Designing a minibinder for an HPr family phosphocarrier protein

The target is an HPr family phosphocarrier protein from Planctomycetia.

Target sequence: MELTPLQRKVLVANPNGLHLRPSAAFAELAARFESNVSVRFNDRAVNGKSIWDLISLAAMPGVELILEADGPDASEALEALAELLAHVPSDGESGR

Starting binder: SSMTPDEAYEIVLKILDKMKDKEAREKILKFLKEAYEEVRREKGKDPELARDFVRAAKLMIRQYKEAQQ

The predicted pose of the binder on its target:
Amino acid sequence: MELTPLQRKVLVANPNGLHLRPSAAFAELAARFESNVSVRFNDRAVNGKSIWDLISLAAMPGVELILEADGPDASEALEALAELLAHVPSDGESGR
Amino acid sequence: SSMTPDEAYEIVLKILDKMKDKEAREKILKFLKEAYEEVRREKGKDPELARDFVRAAKLMIRQYKEAQQ
Repeated sequence: MELTPLQRKVLVANPNGLHLRPSAAFAELAARFESNVSVRFNDRAVNGKSIWDLISLAAMPGVELILEADGPDASEALEALAELLAHVPSDGESGR
Repeated sequence: SSMTPDEAYEIVLKILDKMKDKEAREKILKFLKEAYEEVRREKGKDPELARDFVRAAKLMIRQYKEAQQ
């Protein structure tokens, strides 16, 4: 059993950082998992299922976040959330 | 068909108009106005931007109300 949360370091690739829309997408995806999800930046850990908490981090593009998850689907949650932060869906380098 | 930025903003304003907490409404409106300007500038890059904006606004309002309990 996990006595400590699983963790994963992720760079914020989205050129808008954690603005309204990226934060909403993150919170909505995180809410689909049963695990608790936290996001740590600059010694602050906030609720990863809260759009307000995520926006409050003021994470700019290129900063490193630590994603933490604790629960039965923690590994799946971290994988999905890390992929979301690394991907820029609207910018599509497209053409493939 | 795709939602326009103006249509999205009008939807969000209607939702905000139902809020009784004027201070909260003004705070949320400030964030959403800035986000709306971004959606207008980038309209042609992603046809889902306006829909995503409405979804994000609804989440922000819902979670604000939940925090008041």

Every structure and outcome here is a computed prediction, not a measurement.

Trial 1. Does F31R + A35S strengthen the hold of the starting binder, our first parent, on the target? Prediction: No, binding gets much weaker. In the parent's second helix, F31 lies against the target's W52 and I55, and A35 against its L20. The variant cannot be placed reliably, perhaps because both nonpolar contacts turn polar in these surroundings.

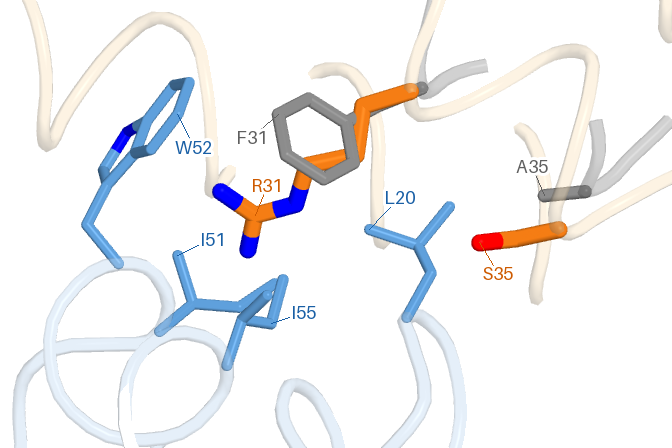
F31R + A35S on the parent's pose near target L20, W52 and I55, with old side chains gray, new ones orange and target residues blue. In every panel, a dashed line is a polar contact in that particular model; only those that persist from model to model count as bonds in the text.

Trial 2. Does K45R + M60K tend to improve or spoil binding? Prediction: It tends to spoil it badly. The binder's K45 is a loop residue with no lasting contact, whereas M60, in the third helix, nestles among the target's L20, I51 and W52 and hydrogen-bonds with W52 through the backbone. No dependable binding position emerges, and burying lysine's charge is the likelier cause.

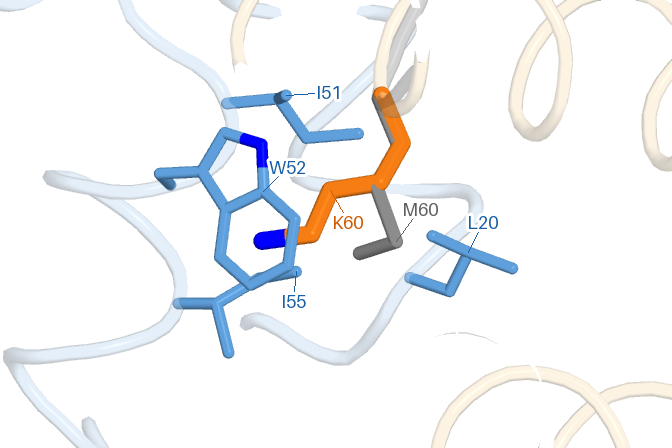
M60K on the parent's pose, with target L20, I51, W52 and I55.

Trial 3. Is the A35V + E38W version a better binder than the parent? Prediction: No, it is a far poorer one. The parent's A35 touches the target's L20, and its E38 forms a salt bridge with the target's R21. Tryptophan cannot supply that negative charge, and valine may sit less comfortably in a helix; either could explain why the variant's placement is uncertain.

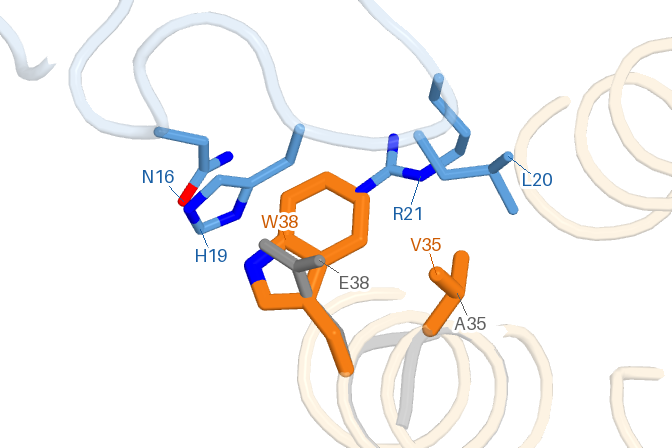
A35V + E38W on the parent's pose, with target H19, L20 and R21.

Trial 4. Does E42R + R55Y weaken binding? Prediction: Yes, greatly. The parent's E42 also pairs with the target's R21, while R55, in the third helix, rests against the target's E28. The substitutions put a positive charge near an arginine and remove one near a glutamate. Both plausibly hurt, though the model is too unsure to show new contacts.

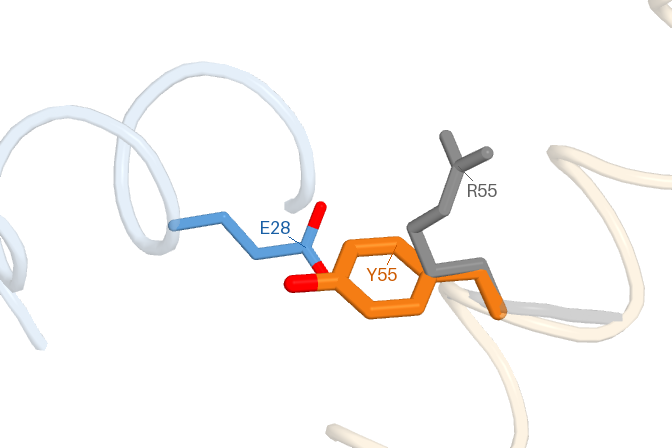
R55Y on the parent's pose, with target E28.

Trial 5. How does L49Y + Y64R fare against the target compared with the parent? Prediction: It fares far worse. In the binder's third helix, L49 only grazes the target's R21, but Y64 leans on its W52. No trustworthy complex forms in the model. Losing an aromatic partner for W52 may matter, as may the added bulk at position 49.

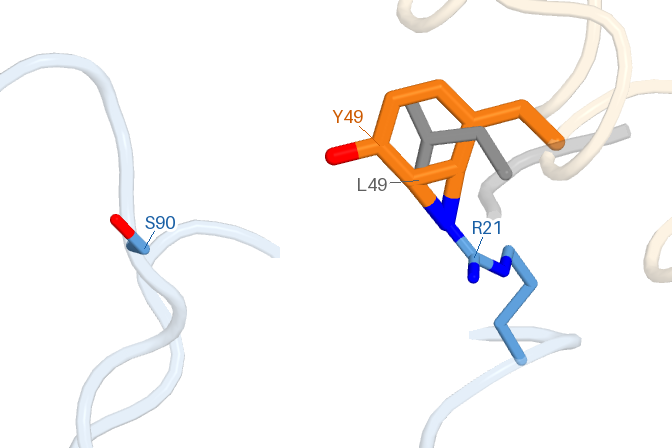
L49Y, with target R21 and S90.

Trial 6. Does A35S + E42D strengthen the binder's hold? Prediction: No, binding gets weaker. Serine adds a hydroxyl where the binder meets the target's L20. Aspartate keeps the charge of the binder's E42 but is a carbon shorter, so it may struggle to reach the target's R21. With the placement unresolved, neither substitution can be singled out.

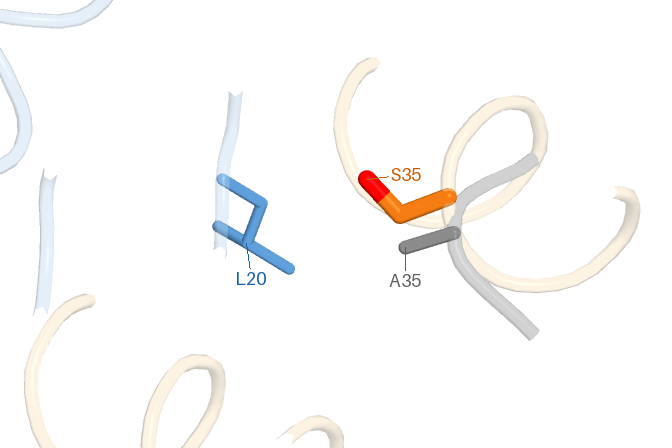
A35S, with target L20.

Trial 7. Does K33E + A56T tend to improve or spoil binding? Prediction: It tends to spoil it. Binder position 33 stays clear of the target with either residue. T56 keeps alanine's contact with the target's L20 and also reaches its A24, while the binder's L49 settles against the target's R21. These added contacts do not explain the decline.

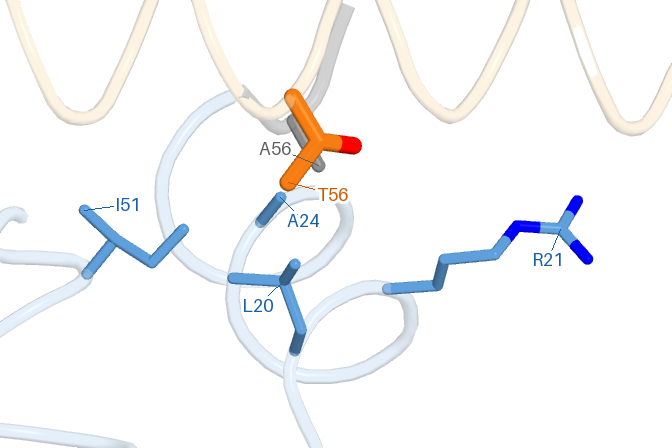
A56T, with target L20, R21, A24 and I51.

Trial 8. Is the D46N + M60H version a better binder than the parent? Prediction: No, it is much poorer. The binder's D46 lies in a loop without a regular target partner. Histidine is more polar and less flexible than methionine, which probably suits the target's L20, I51 and W52 poorly. The model finds no convincing fit.

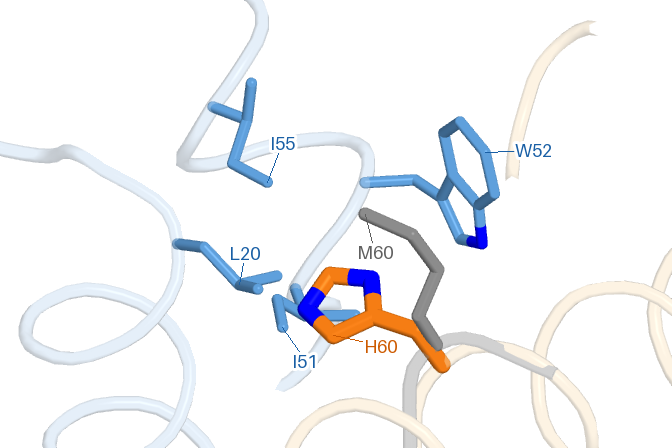
M60H on the parent's pose, with target L20, I51, W52 and I55.

Trial 9. Does M60I + Q63T weaken binding? Prediction: Yes, by a wide margin. The parent's Q63 hydrogen-bonds to the backbone of the target's K49 and I51 and lies against its S50. Threonine is probably too short to do the same, and isoleucine keeps binder position 60 nonpolar but changes its shape. Where this variant would sit is unclear.

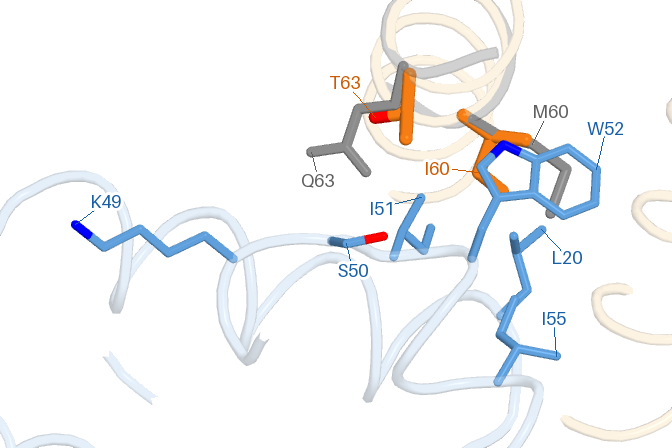
M60I + Q63T on the parent's pose, with target K49, S50, I51 and W52.

Trial 10. How does K33E + M60L fare compared with the parent? Prediction: It fares far worse. The binder's K33 has no regular target contact and leucine is a conservative replacement for M60, yet no reliable arrangement appears. Every replacement of M60 has come with another substitution, but together they suggest that its long, flexible, unbranched and uncharged side chain fits especially well beside the target's I51 and W52.

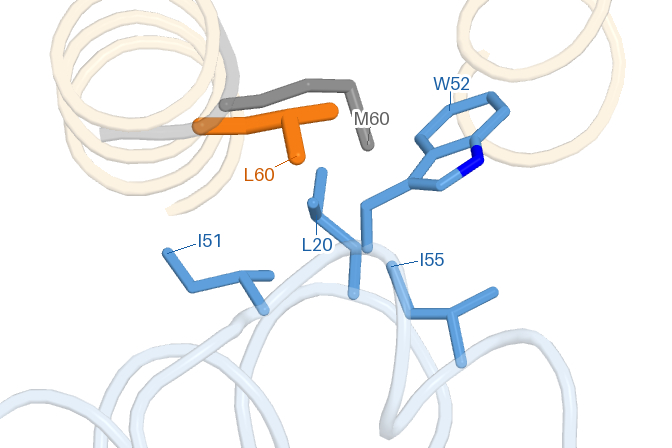
M60L, with target L20, I51, W52 and I55.

Trial 11. Does K45E + F53M strengthen the binder's hold? Prediction: No, binding gets much weaker. The first substitution reverses a charge in the binder's loop, away from any steady contact. The second removes a third-helix ring that presses on the target's L20. The docking becomes doubtful, possibly because methionine offers L20 a less rigid surface.

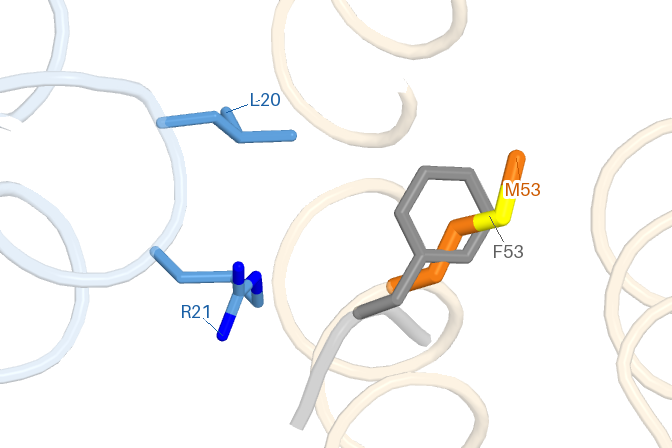
F53M on the parent's pose, with target L20 and R21.

Trial 12. Does F31R + L59I tend to improve or spoil binding? Prediction: It tends to spoil it severely. The parent's L59 spans the target's A24, E28 and I51, and isoleucine, which branches closer to the backbone, may fill that space less well. F31R again takes a ring away from the target's W52 and I55. With no credible placement, their effects cannot be separated.

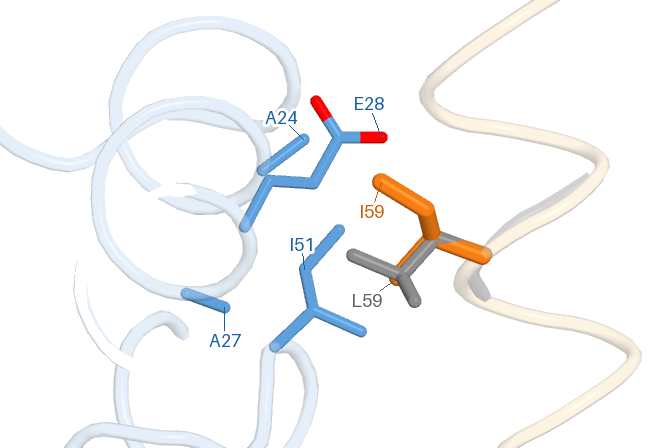
L59I on the parent's pose, with target A24, A27, E28 and I51.

Trial 13. Is the E38I + F53L version a better binder than the parent? Prediction: No, it is a poorer one. The binder's I38 makes no lasting contact where glutamate paired with the target's R21, and L53 only brushes the target's L20. The binder's D52 now pairs with R21 and its F31 reaches L20, but these gains apparently fall short of compensating.

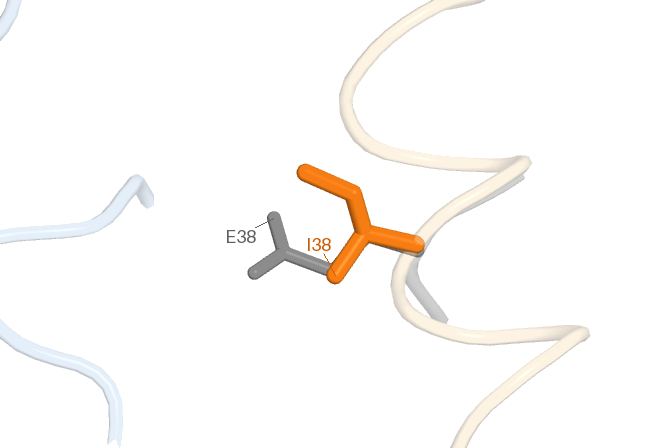
E38I, with the parent laid onto the variant's pose.

Trial 14. Does A24R + F31R weaken binding? Prediction: No, it strengthens it greatly. Where alanine had no steady contact, R24 reaches from the binder's second helix to form a salt bridge with the target's D53 and rest on its S56. R31 keeps the contact with the target's I55 and exchanges W52 for H19. The binder shifts, bringing its I15, L16 and M19 against the target's W52, while its K27 leaves W52 and its M60 leaves the target's L20. F31R also appeared in the predicted losses of trials 1 and 12, so its effect seems to depend on its company, perhaps on W52 gaining other nonpolar cover. This variant becomes the parent.

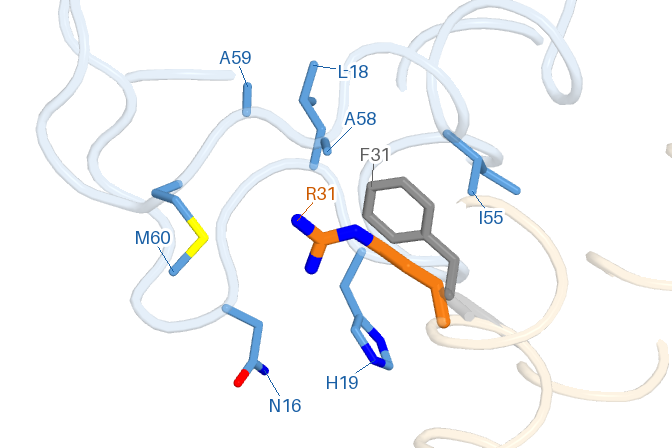
F31R, with the parent laid onto the variant's pose near target H19 and I55.

Trial 15. How does A35S + E48K fare compared with the new parent? Prediction: It fares better. The binder's S35 still touches the target's L20 and adds a hydrogen bond to the backbone of its R96, while binder position 48 remains out of contact. The binder's L32 gains the target's L20, its R55 takes over from L59 at the target's E28, and its K27 leaves the target's S56. Its R41 also approaches the like-charged target R96. The hydrogen bond may help in this shifted pose, since A35S accompanied predicted losses in the earlier one, but E48K could contribute too. Both substitutions carry forward into the next parent.

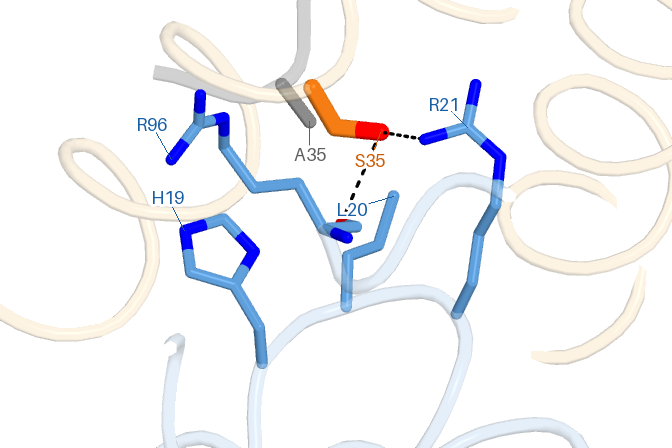
A35S, with target H19, L20, R21 and R96.

Trial 16. Does R24Q + K27R strengthen the binder's hold? Prediction: No, binding gets much weaker. The binder's Q24 still touches the target's S56 but loses the hydrogen bond to it and the salt bridge with the target's D53. Binder position 27 stays positive near the target's R44, and the binder's E38 loses a hydrogen bond to the target's S94. The R24 bonds seem worth more than any relief from its own closeness to R44.

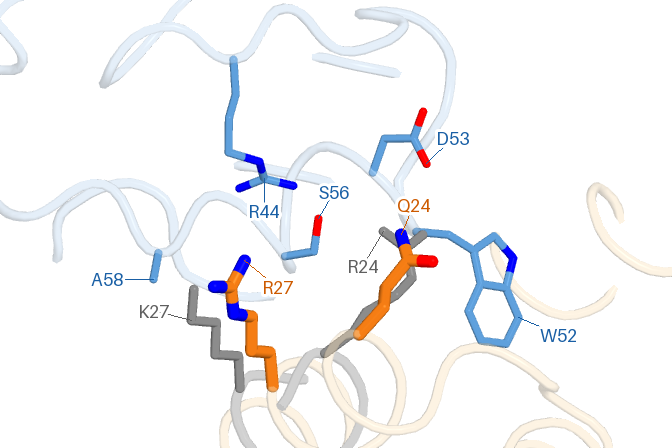
R24Q + K27R, with target R44, D53 and S56.

Trial 17. Does R24D + K27R tend to improve or spoil binding? Prediction: It tends to spoil it badly. Neither new residue keeps a steady contact, and aspartate would be expected to repel the target's D53. The binder's I15, L16 and M19 come off the target's W52, although its R31 now touches W52 and its E38 hydrogen-bonds to the target's N16. This supports a role for R24, with the caveat that K27R is present in both tests.

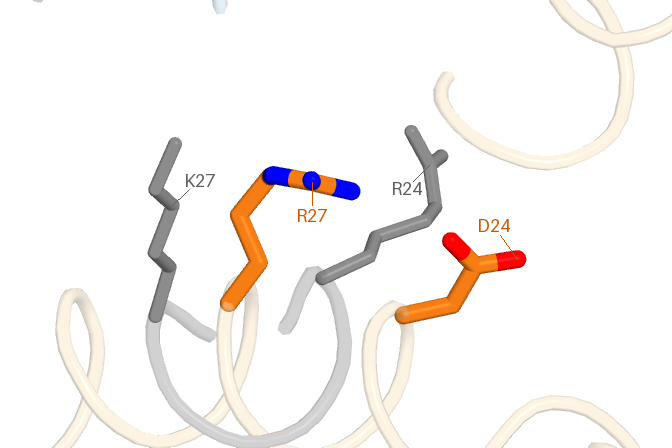
R24D + K27R, with the parent laid onto the variant's pose.

Trial 18. Is the S35T + L49M version a better binder than the parent? Prediction: No, they are on par. The binder's T35 keeps serine's contacts, adds a hydrogen bond to the target's H19 and presses on its R21 and R96. M49 keeps a backbone hydrogen bond with R21 but loses leucine's packing there. Gains and losses may cancel, and the parent is retained.

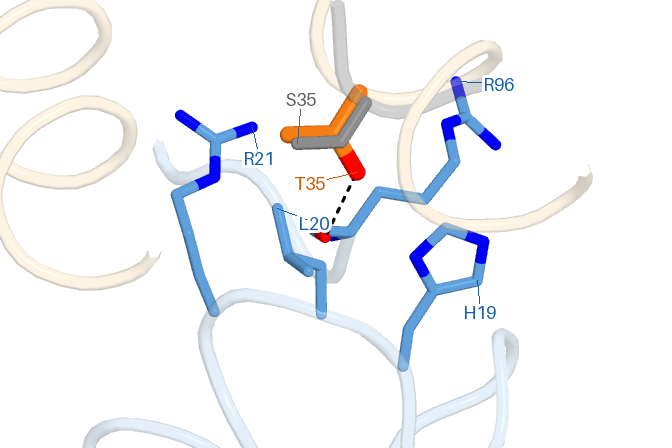
S35T, with target H19, L20, R21 and R96.

The best design overall comes from trial 15 and carries A24R + F31R + A35S + E48K. It is predicted to bind far better than the starting binder, and its interface is modelled with confidence.

Final binder: SSMTPDEAYEIVLKILDKMKDKERREKILKRLKESYEEVRREKGKDPKLARDFVRAAKLMIRQYKEAQQ

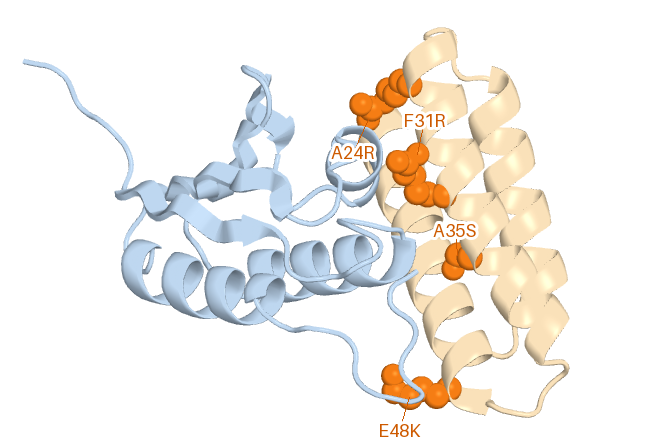
The final complex, with the target pale blue, the binder pale orange and the side chains that differ from the start as orange spheres.

What does this target want from a binder? The predictions favor nonpolar cover for its L20, I51, W52 and I55. The binder's I15, L16, M19, I28 and M60 surround W52, its L32, F53 and A56 meet L20, and its L59 and M60 lie against I51. Methionine at 60, phenylalanine at 53 and leucine at 59 look worth keeping, since even similar replacements accompany predicted losses.

Around that core, the predictions favor polar side chains with the right charge and reach: binder R24 for target D53 and S56, E38 for R21, R55 for E28, and Q63 for the backbone of K49 and I51. Alongside R24, arginine at binder position 31 suits the target's H19 and I55, and a small hydroxyl side chain at 35 can bond to the backbone of its R96.

The predictions argue against neutralizing or reversing the binder's R24, making position 38 nonpolar, shortening Q63, or putting a polar residue at 60. Because all substitutions were tested in pairs, these preferences remain inferences, and those at positions 31 and 35 appear to depend on the rest of the binder.